Substitutions in a nanobody modelled against cytochrome b5

The target is cytochrome b5 from Mucilaginibacter.

Target sequence: MTLPVYTRSQLALRNGQDKPQIWVAYRGNIYDVGKSRLWRDGKHYEHWAGQDLTEELADAPHADDVFKRFDIVGILG

Starting nanobody, numbered sequentially: QVQLQESGGGLVQAGGSLRLSCATSTHIRSLAEVAWFRQAPGKEREFVAVLYVTFSETDYANSVKNRFTISRDNAKNTVYLQMNSLKPEDTAVYYCAATKAFAVDLSDSFFDNWGQGTQVTVSS

Predicted starting complex, target first:
Amino acid sequence: MTLPVYTRSQLALRNGQDKPQIWVAYRGNIYDVGKSRLWRDGKHYEHWAGQDLTEELADAPHADDVFKRFDIVGILG
Amino acid sequence: QVQLQESGGGLVQAGGSLRLSCATSTHIRSLAEVAWFRQAPGKEREFVAVLYVTFSETDYANSVKNRFTISRDNAKNTVYLQMNSLKPEDTAVYYCAATKAFAVDLSDSFFDNWGQGTQVTVSS
């Protein structure tokens, strides 16, 4: 398994506006959240889409995968 | 396993208000989404309101928008549903539900933990 590595600048473009994809990063993985109702609603593009959410989700239990319903598309470099 | 317990249901006249509470067995910040669903007799369970915990964002079913408000008190590990301008068609058992992973949409199938429900009856 070899996932592409993206920079934070490359991730930031996947906000549904600059590029059609909507991606977020969490704990080193990049997830495609484009099918999510939460992220497809427009108010999240400027603050959360295309962003690394690791610090925002720090309180999540370690055993749980908060993005388990979304595909990993890359690794954050 | 997250345990959820609803309270605050009862009988109220149309136009009245009720506040439902959902006590959680864990810190609210450890949850991704907390939602209210309701089920009237003979009908399918339907979405009412959701709190996206980390982002403090909310959303509502069209039938309750501007009348119901979902909120939380982190110190008390409790999520609330304030129901104003109640109508007879709001009569249902109301369920609190939670998940530790972001749902794809508002389907009840994405919620892993459920309370036992609390009855709300709105008389005309």
């Amino acid at each position: 398994m070899t996932l592409p590595v993206y920079t934070r600048s490359q991730l930031a473009l996947r906000n549904g506006q600059d590029k059609p994809q909507i991606w977020v990063a969490y704990r080193g993985n990049i997830y495609d959240v484009g099918k999510s109702r939460l992220w497809r609603d427009g108010k999240h593009y400027e603050h959360w889409a295309g962003q690394d959410l690791t610090e925002e989700l720090a309180d999540a239990p370690h055993a749980d995968d908060v993005f388990k319903r979304f595909d990993i598309v890359g690794i954050l470099g | 396993q997250v345990q959820l317990q609803e309270s605050g249901g009862g009988l109220v006249q149309a136009g009245g208000s009720l506040r439902l509470s959902c006590a959680t067995s864990t810190h609210i910040r450890s949850l991704a989404e907390v939602a209210w669903f309701r089920q009237a007799p003979g009908k399918e369970r339907e979405f009412v309101a959701v709190l996206y915990v980390t982002f403090s964002e909310t959303d509502y079913a069209n039938s309750v928008k501007n009348r119901f408000t979902i909120s939380r008190d982190n110190a008390k590990n409790t999520v609330y549903l304030q129901m104003n301008s109640l109508k007879p068609e709001d009569t249902a058992v109301y369920y609190c539900a939670a998940t530790k992973a972001f749902a794809v949409d508002l389907s009840d199938s994405f919620f892993d933990n459920w309370g036992q429900g609390t009855q709300v009856t709105v008389s005309s």

All structures are computer-generated models, and the effects on binding are predicted from them rather than measured.

Step 1. The substitution is F to E at position 110 in CDR3, where F110 contacts target R69 and forms a backbone hydrogen bond with it. The change is predicted to be tolerated. E110 keeps both interactions, suggesting that neither needs the ring. The starting design remains the parent sequence.

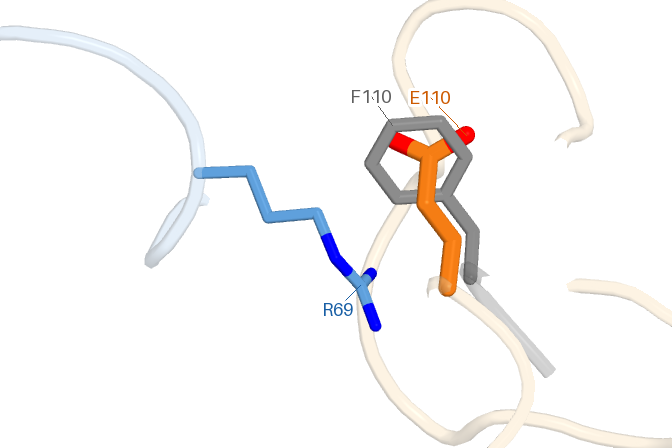
F to E at position 110 beside target R69, with the old side chain gray, the new one orange and target residues blue. Throughout, dashed lines are the polar contacts of just the one model drawn; a bond that most other predictions lack is treated as absent in the text.

Step 2. F to Q at position 102 replaces a CDR3 ring nestled among target L38, W39, L57, V66 and F67. The modelled interface deteriorates, and the change is dropped. Q102 keeps the backbone hydrogen bonds to V66 and R69 and adds one to W39, but loses L38, L57 and F67. A polar amide probably suits this hydrophobic pocket poorly.

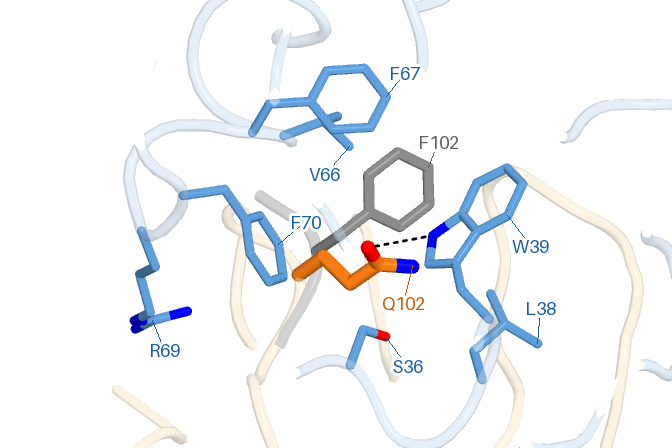
F to Q at position 102, with target L38, W39, V66 and F67.

Step 3. A to I at position 32 enlarges a CDR1 residue that has no consistent target contact. The variant greatly outperforms the parent sequence in silico and replaces it. I32 only grazes target L57, A60 and V66. Such light contact hardly explains the gain, although the larger side chain may fill a gap or support neighbouring loops.

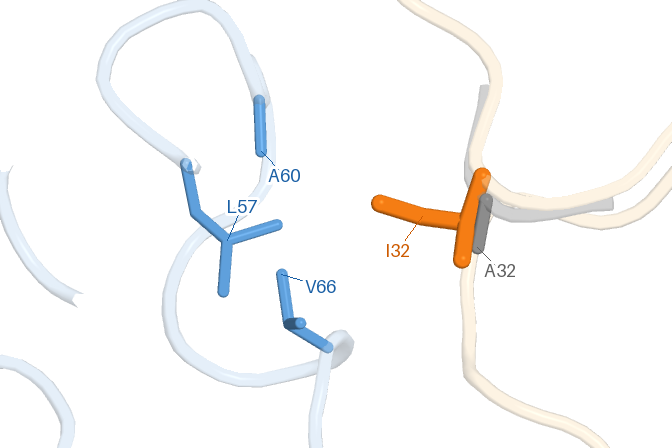
A to I at position 32, with target L57, A60 and V66.

Step 4. F to H at position 102 puts another ring against target L38, W39, L57, V66 and F67. This is predicted to be severely damaging and is discarded. H102 hydrogen-bonds to target S36 but loses W39, L57, F67 and the backbone pairing with V66. Aromaticity alone is apparently insufficient when the ring is smaller and polar.

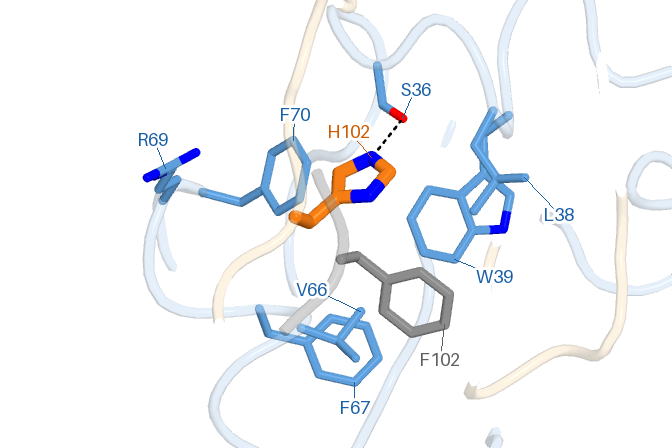
F to H at position 102, with target S36, W39, V66 and F67.

Step 5. K to Y at position 100 replaces a CDR3 lysine that contacts and hydrogen-bonds to target H62. The modelled interface improves, and Y100 joins the parent sequence. The hydrogen bond disappears, but tyrosine rests against both P61 and H62, whose rings plausibly suit a flat side chain better than a flexible, charged one.

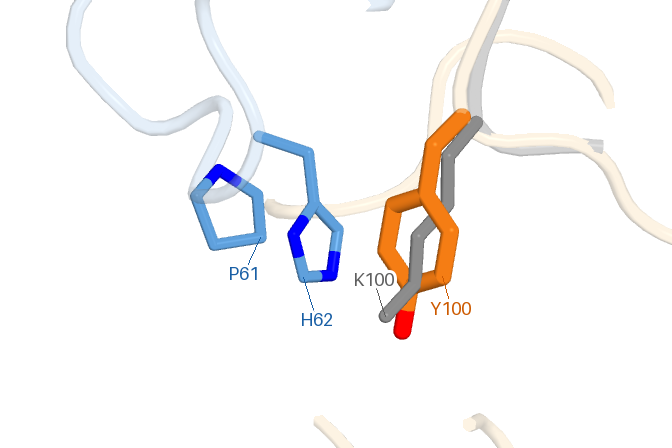
K to Y at position 100, with target P61 and H62.

Step 6. Three CDR3 substitutions are combined: F to L at position 102, V to I at position 104 and L to R at position 106. F102 fills the pocket, V104 meets target K35, R37, R69 and F70, and L106 touches R37. The variant underperforms in silico and is set aside. I104 preserves its contacts, but L102 loses L38 and L57, and R106 brings positive charge close to R37. Poorer filling or repulsion could be responsible.

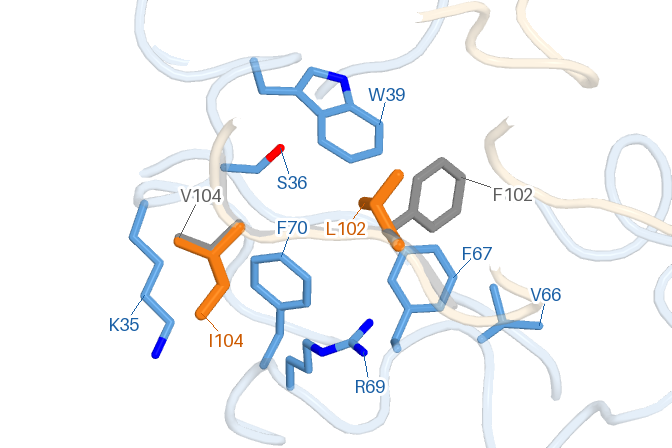
F to L at position 102 and V to I at position 104, with target K35, W39, F67 and F70.

Step 7. This step makes Y to W at position 100, A to V at position 101 and F to A at position 110. Y100 touches target P61 and H62, A101 touches V66 and K68, and both A101 and F110 form backbone hydrogen bonds with R69. The set is predicted to be damaging and is not kept. W100 retains its partners and V101 adds D65, but both bonds to R69 vanish. That loss may matter, though no single substitution can be blamed.

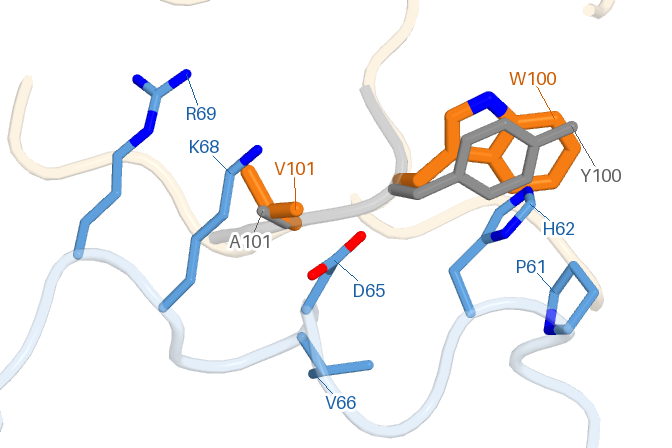
Y to W at position 100 and A to V at position 101, with target P61, H62, D65 and R69.

Step 8. The substitutions are S to R at position 30, F to L at position 55 and Y to A at position 100. S30 touches target P61, F55 in CDR2 touches L38, W39 and W48, and Y100 touches P61 and H62. The modelled interface is about as good as before, so the parent sequence stands. R30 keeps P61, A100 loses H62, and L55 shifts to H44, Y45, H47 and W48. Binder E33 gains a hydrogen bond to target Y45. Gains and losses may cancel.

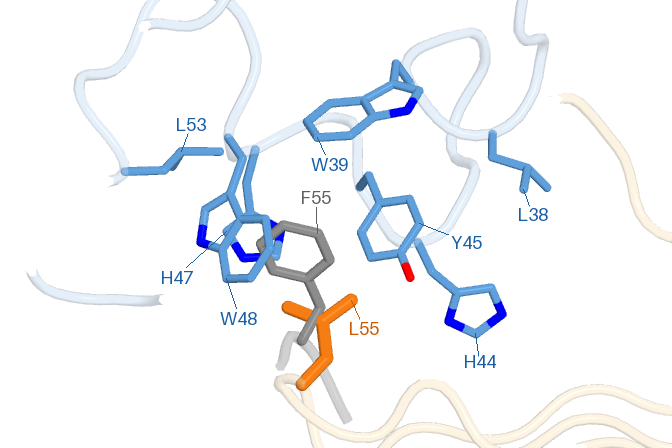
F to L at position 55, with target L38, W39, H44, Y45, H47 and W48.

Step 9. E to D at position 57, Y to N at position 100 and F to K at position 102 alter residues that meet target Y45, the P61–H62 pair and the pocket, respectively. The combination is predicted to be severely damaging and is rejected. No reliable binding mode emerges. Burying a charge at 102 is a plausible cause, but is not tested alone.

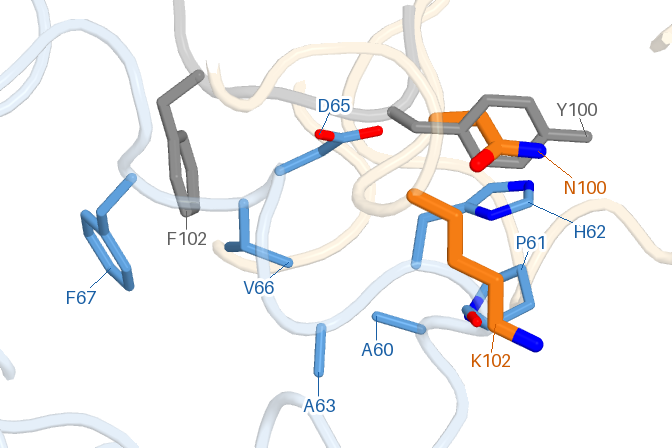
Y to N at position 100 and F to K at position 102, overlaid on the earlier pose near target P61, H62, V66 and F67.

Step 10. The substitutions are S to N at position 30, T to V at position 54 and F to L at position 55. S30 touches target P61, T54 touches E56 and L57, and F55 touches L38, W39 and W48. The variant outperforms the parent sequence in silico, and all three are carried forward. N30 keeps P61, V54 meets W48 and L57, and L55 again lies against H44, Y45, H47 and W48. Binder Y52 moves from target L38 to H44 and Y45, and binder E33 hydrogen-bonds to Y45. This repacking may underlie the gain, though the step does not separate the contributions.

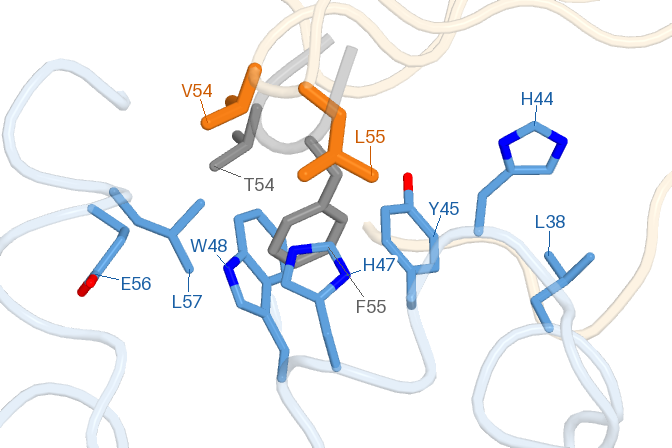
T to V at position 54 and F to L at position 55, with target H44, Y45, W48 and L57.

Step 11. L to F at position 55 reverses one substitution, at the residue touching target H44, Y45, H47 and W48. The modelled interface deteriorates, so L55 stays. F55 returns to L38 and W39, binder Y52 leaves H44 and Y45, and the bond from binder E33 to Y45 is lost. Leucine therefore contributes in this background, probably by letting its neighbours engage Y45.

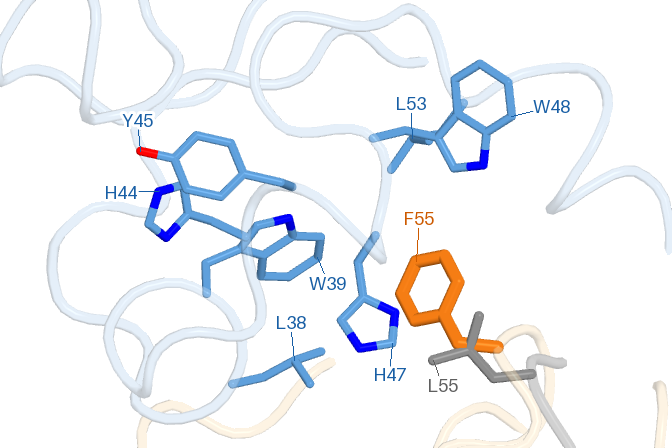
L to F at position 55, with target L38, W39, H44 and Y45.

Step 12. T to L at position 58 changes a CDR2 residue that only brushes target H44. It is predicted to be damaging and is dropped. L58 finds no consistent partner, and binder D59 loses H44. The effect may be indirect, through the local backbone.

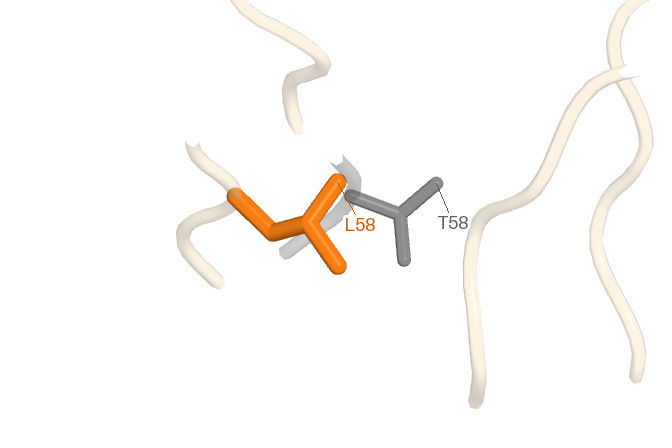
T to L at position 58, with no target residue near enough to draw.

Step 13. F to Q at position 111 replaces a CDR3 residue in marginal contact with target R69. The variant underperforms badly in silico and is discarded. The model cannot place it reliably on the target. Direct contacts do not explain this; F111 may instead support the shape of CDR3.

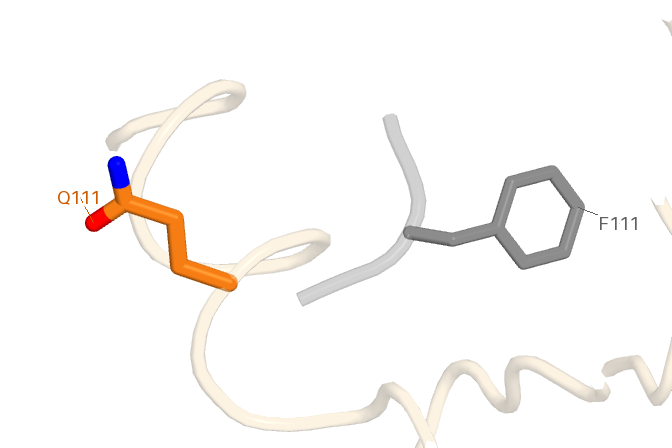
F to Q at position 111, overlaid on the earlier pose, with no target residue near enough to draw.

Step 14. I to V at position 32 shortens a side chain that lightly touches target Y45, L57 and V66. The modelled interface deteriorates sharply, and I32 is retained. V32 contacts only V66, while binder E33 and Y52 both lose Y45. Since alanine also fares much worse, the extra bulk of isoleucine appears important.

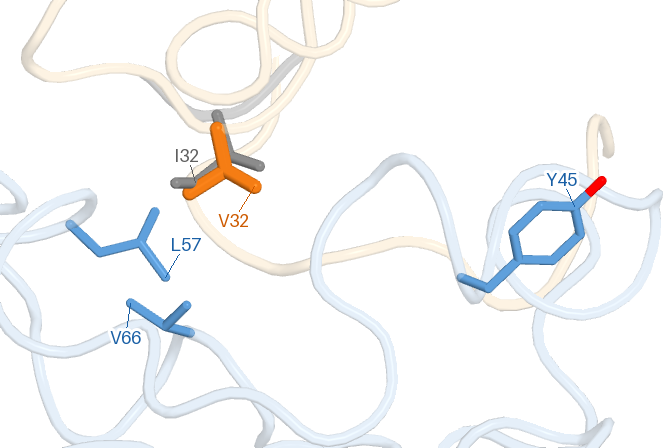
I to V at position 32, with target Y45, L57 and V66.

Step 15. This step combines Y to F at position 52, T to V at position 58 and F to Y at position 102. Y52 touches target H44 and Y45, T58 grazes H44, and F102 now contacts W39, Y45, W48, L57, V66 and F67. The set is predicted to be highly damaging and is not adopted. V58 still grazes H44, but F52 moves to L38 and Y102 loses Y45 and W48. Disengagement from Y45 may contribute, whichever substitution causes it.

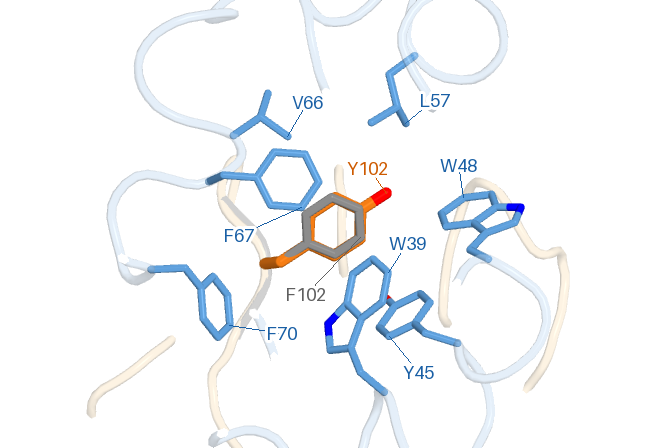
F to Y at position 102, with target W39, Y45, W48 and F67.

Step 16. F to I at position 102 removes the ring from the same pocket. The variant falls far below the parent sequence in silico and is rejected. I102 keeps the backbone bonds and reaches target F70, but loses W48 and L57. Hydrophobicity alone seems insufficient without phenylalanine's reach and flat shape.

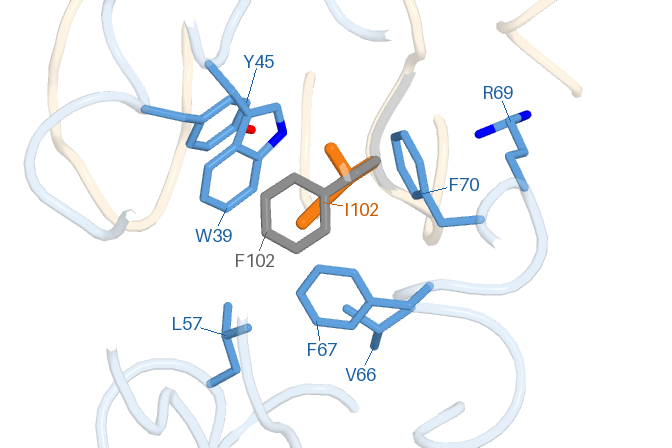
F to I at position 102, with target W39, Y45, L57 and F70.

Step 17. The substitutions are Y to K at position 52, L to I at position 55 and F to Y at position 110. Y52 and L55 share target H44 and Y45, while F110 meets R69. The modelled interface deteriorates severely, and none is kept. No dependable arrangement is found, so disrupted CDR2 packing is only a possible explanation.

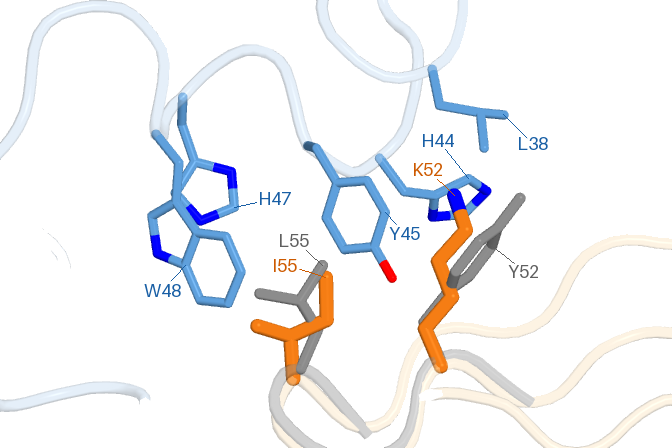
Y to K at position 52 and L to I at position 55, overlaid on the earlier pose near target H44, Y45 and W48.

Step 18. L to I at position 106 alters a residue now resting against target L38. The change is predicted to be damaging and is dropped. I106 touches R37 instead, and binder V104 loses target S36. Branching nearer the backbone may shift this part of CDR3.

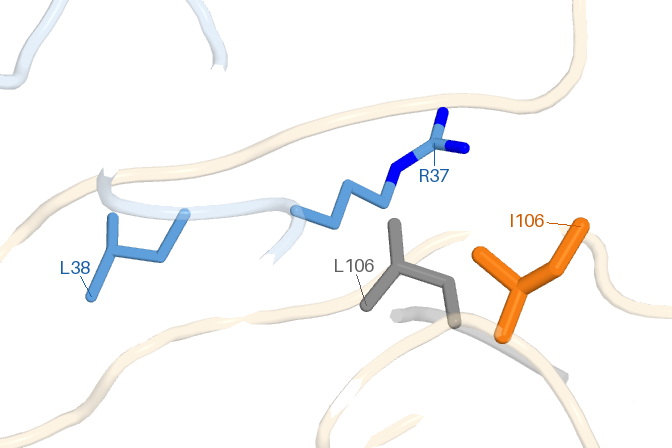
L to I at position 106, with target R37 and L38.

The best design is that of step 10, carrying N30, I32, V54, L55 and Y100. It greatly outperforms the starting design in silico, with a confidently modelled interface.

Final sequence: QVQLQESGGGLVQAGGSLRLSCATSTHIRNLIEVAWFRQAPGKEREFVAVLYVVLSETDYANSVKNRFTISRDNAKNTVYLQMNSLKPEDTAVYYCAATYAFAVDLSDSFFDNWGQGTQVTVSS

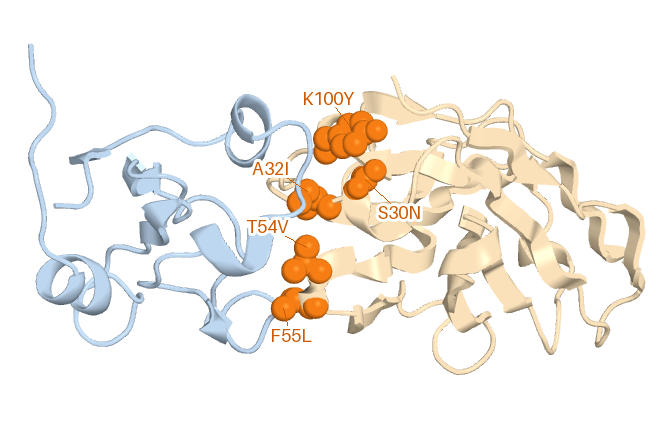
The final complex, with the target pale blue, the binder pale orange and the substituted side chains as orange spheres.

The predictions favor phenylalanine at binder position 102, filling the pocket of target W39, Y45, W48, L57, V66 and F67, with backbone hydrogen bonds to V66 and R69. They favor isoleucine over smaller residues at 32, and tyrosine over lysine at 100 against target P61 and H62. Leucine at 55 is preferred beside target H44, Y45, H47 and W48, with binder Y52 and E33 engaging Y45. N30 and V54 accompany a gain but are not tested alone. Position 110 tolerates glutamate, which preserves the backbone bond to target R69.

The models argue against polar or aliphatic replacements at 102 and, less conclusively, against positive charge near target R37. Binder T58, L106 and F111 are best retained, since replacing any of them is predicted to be damaging despite their modest contact with the target.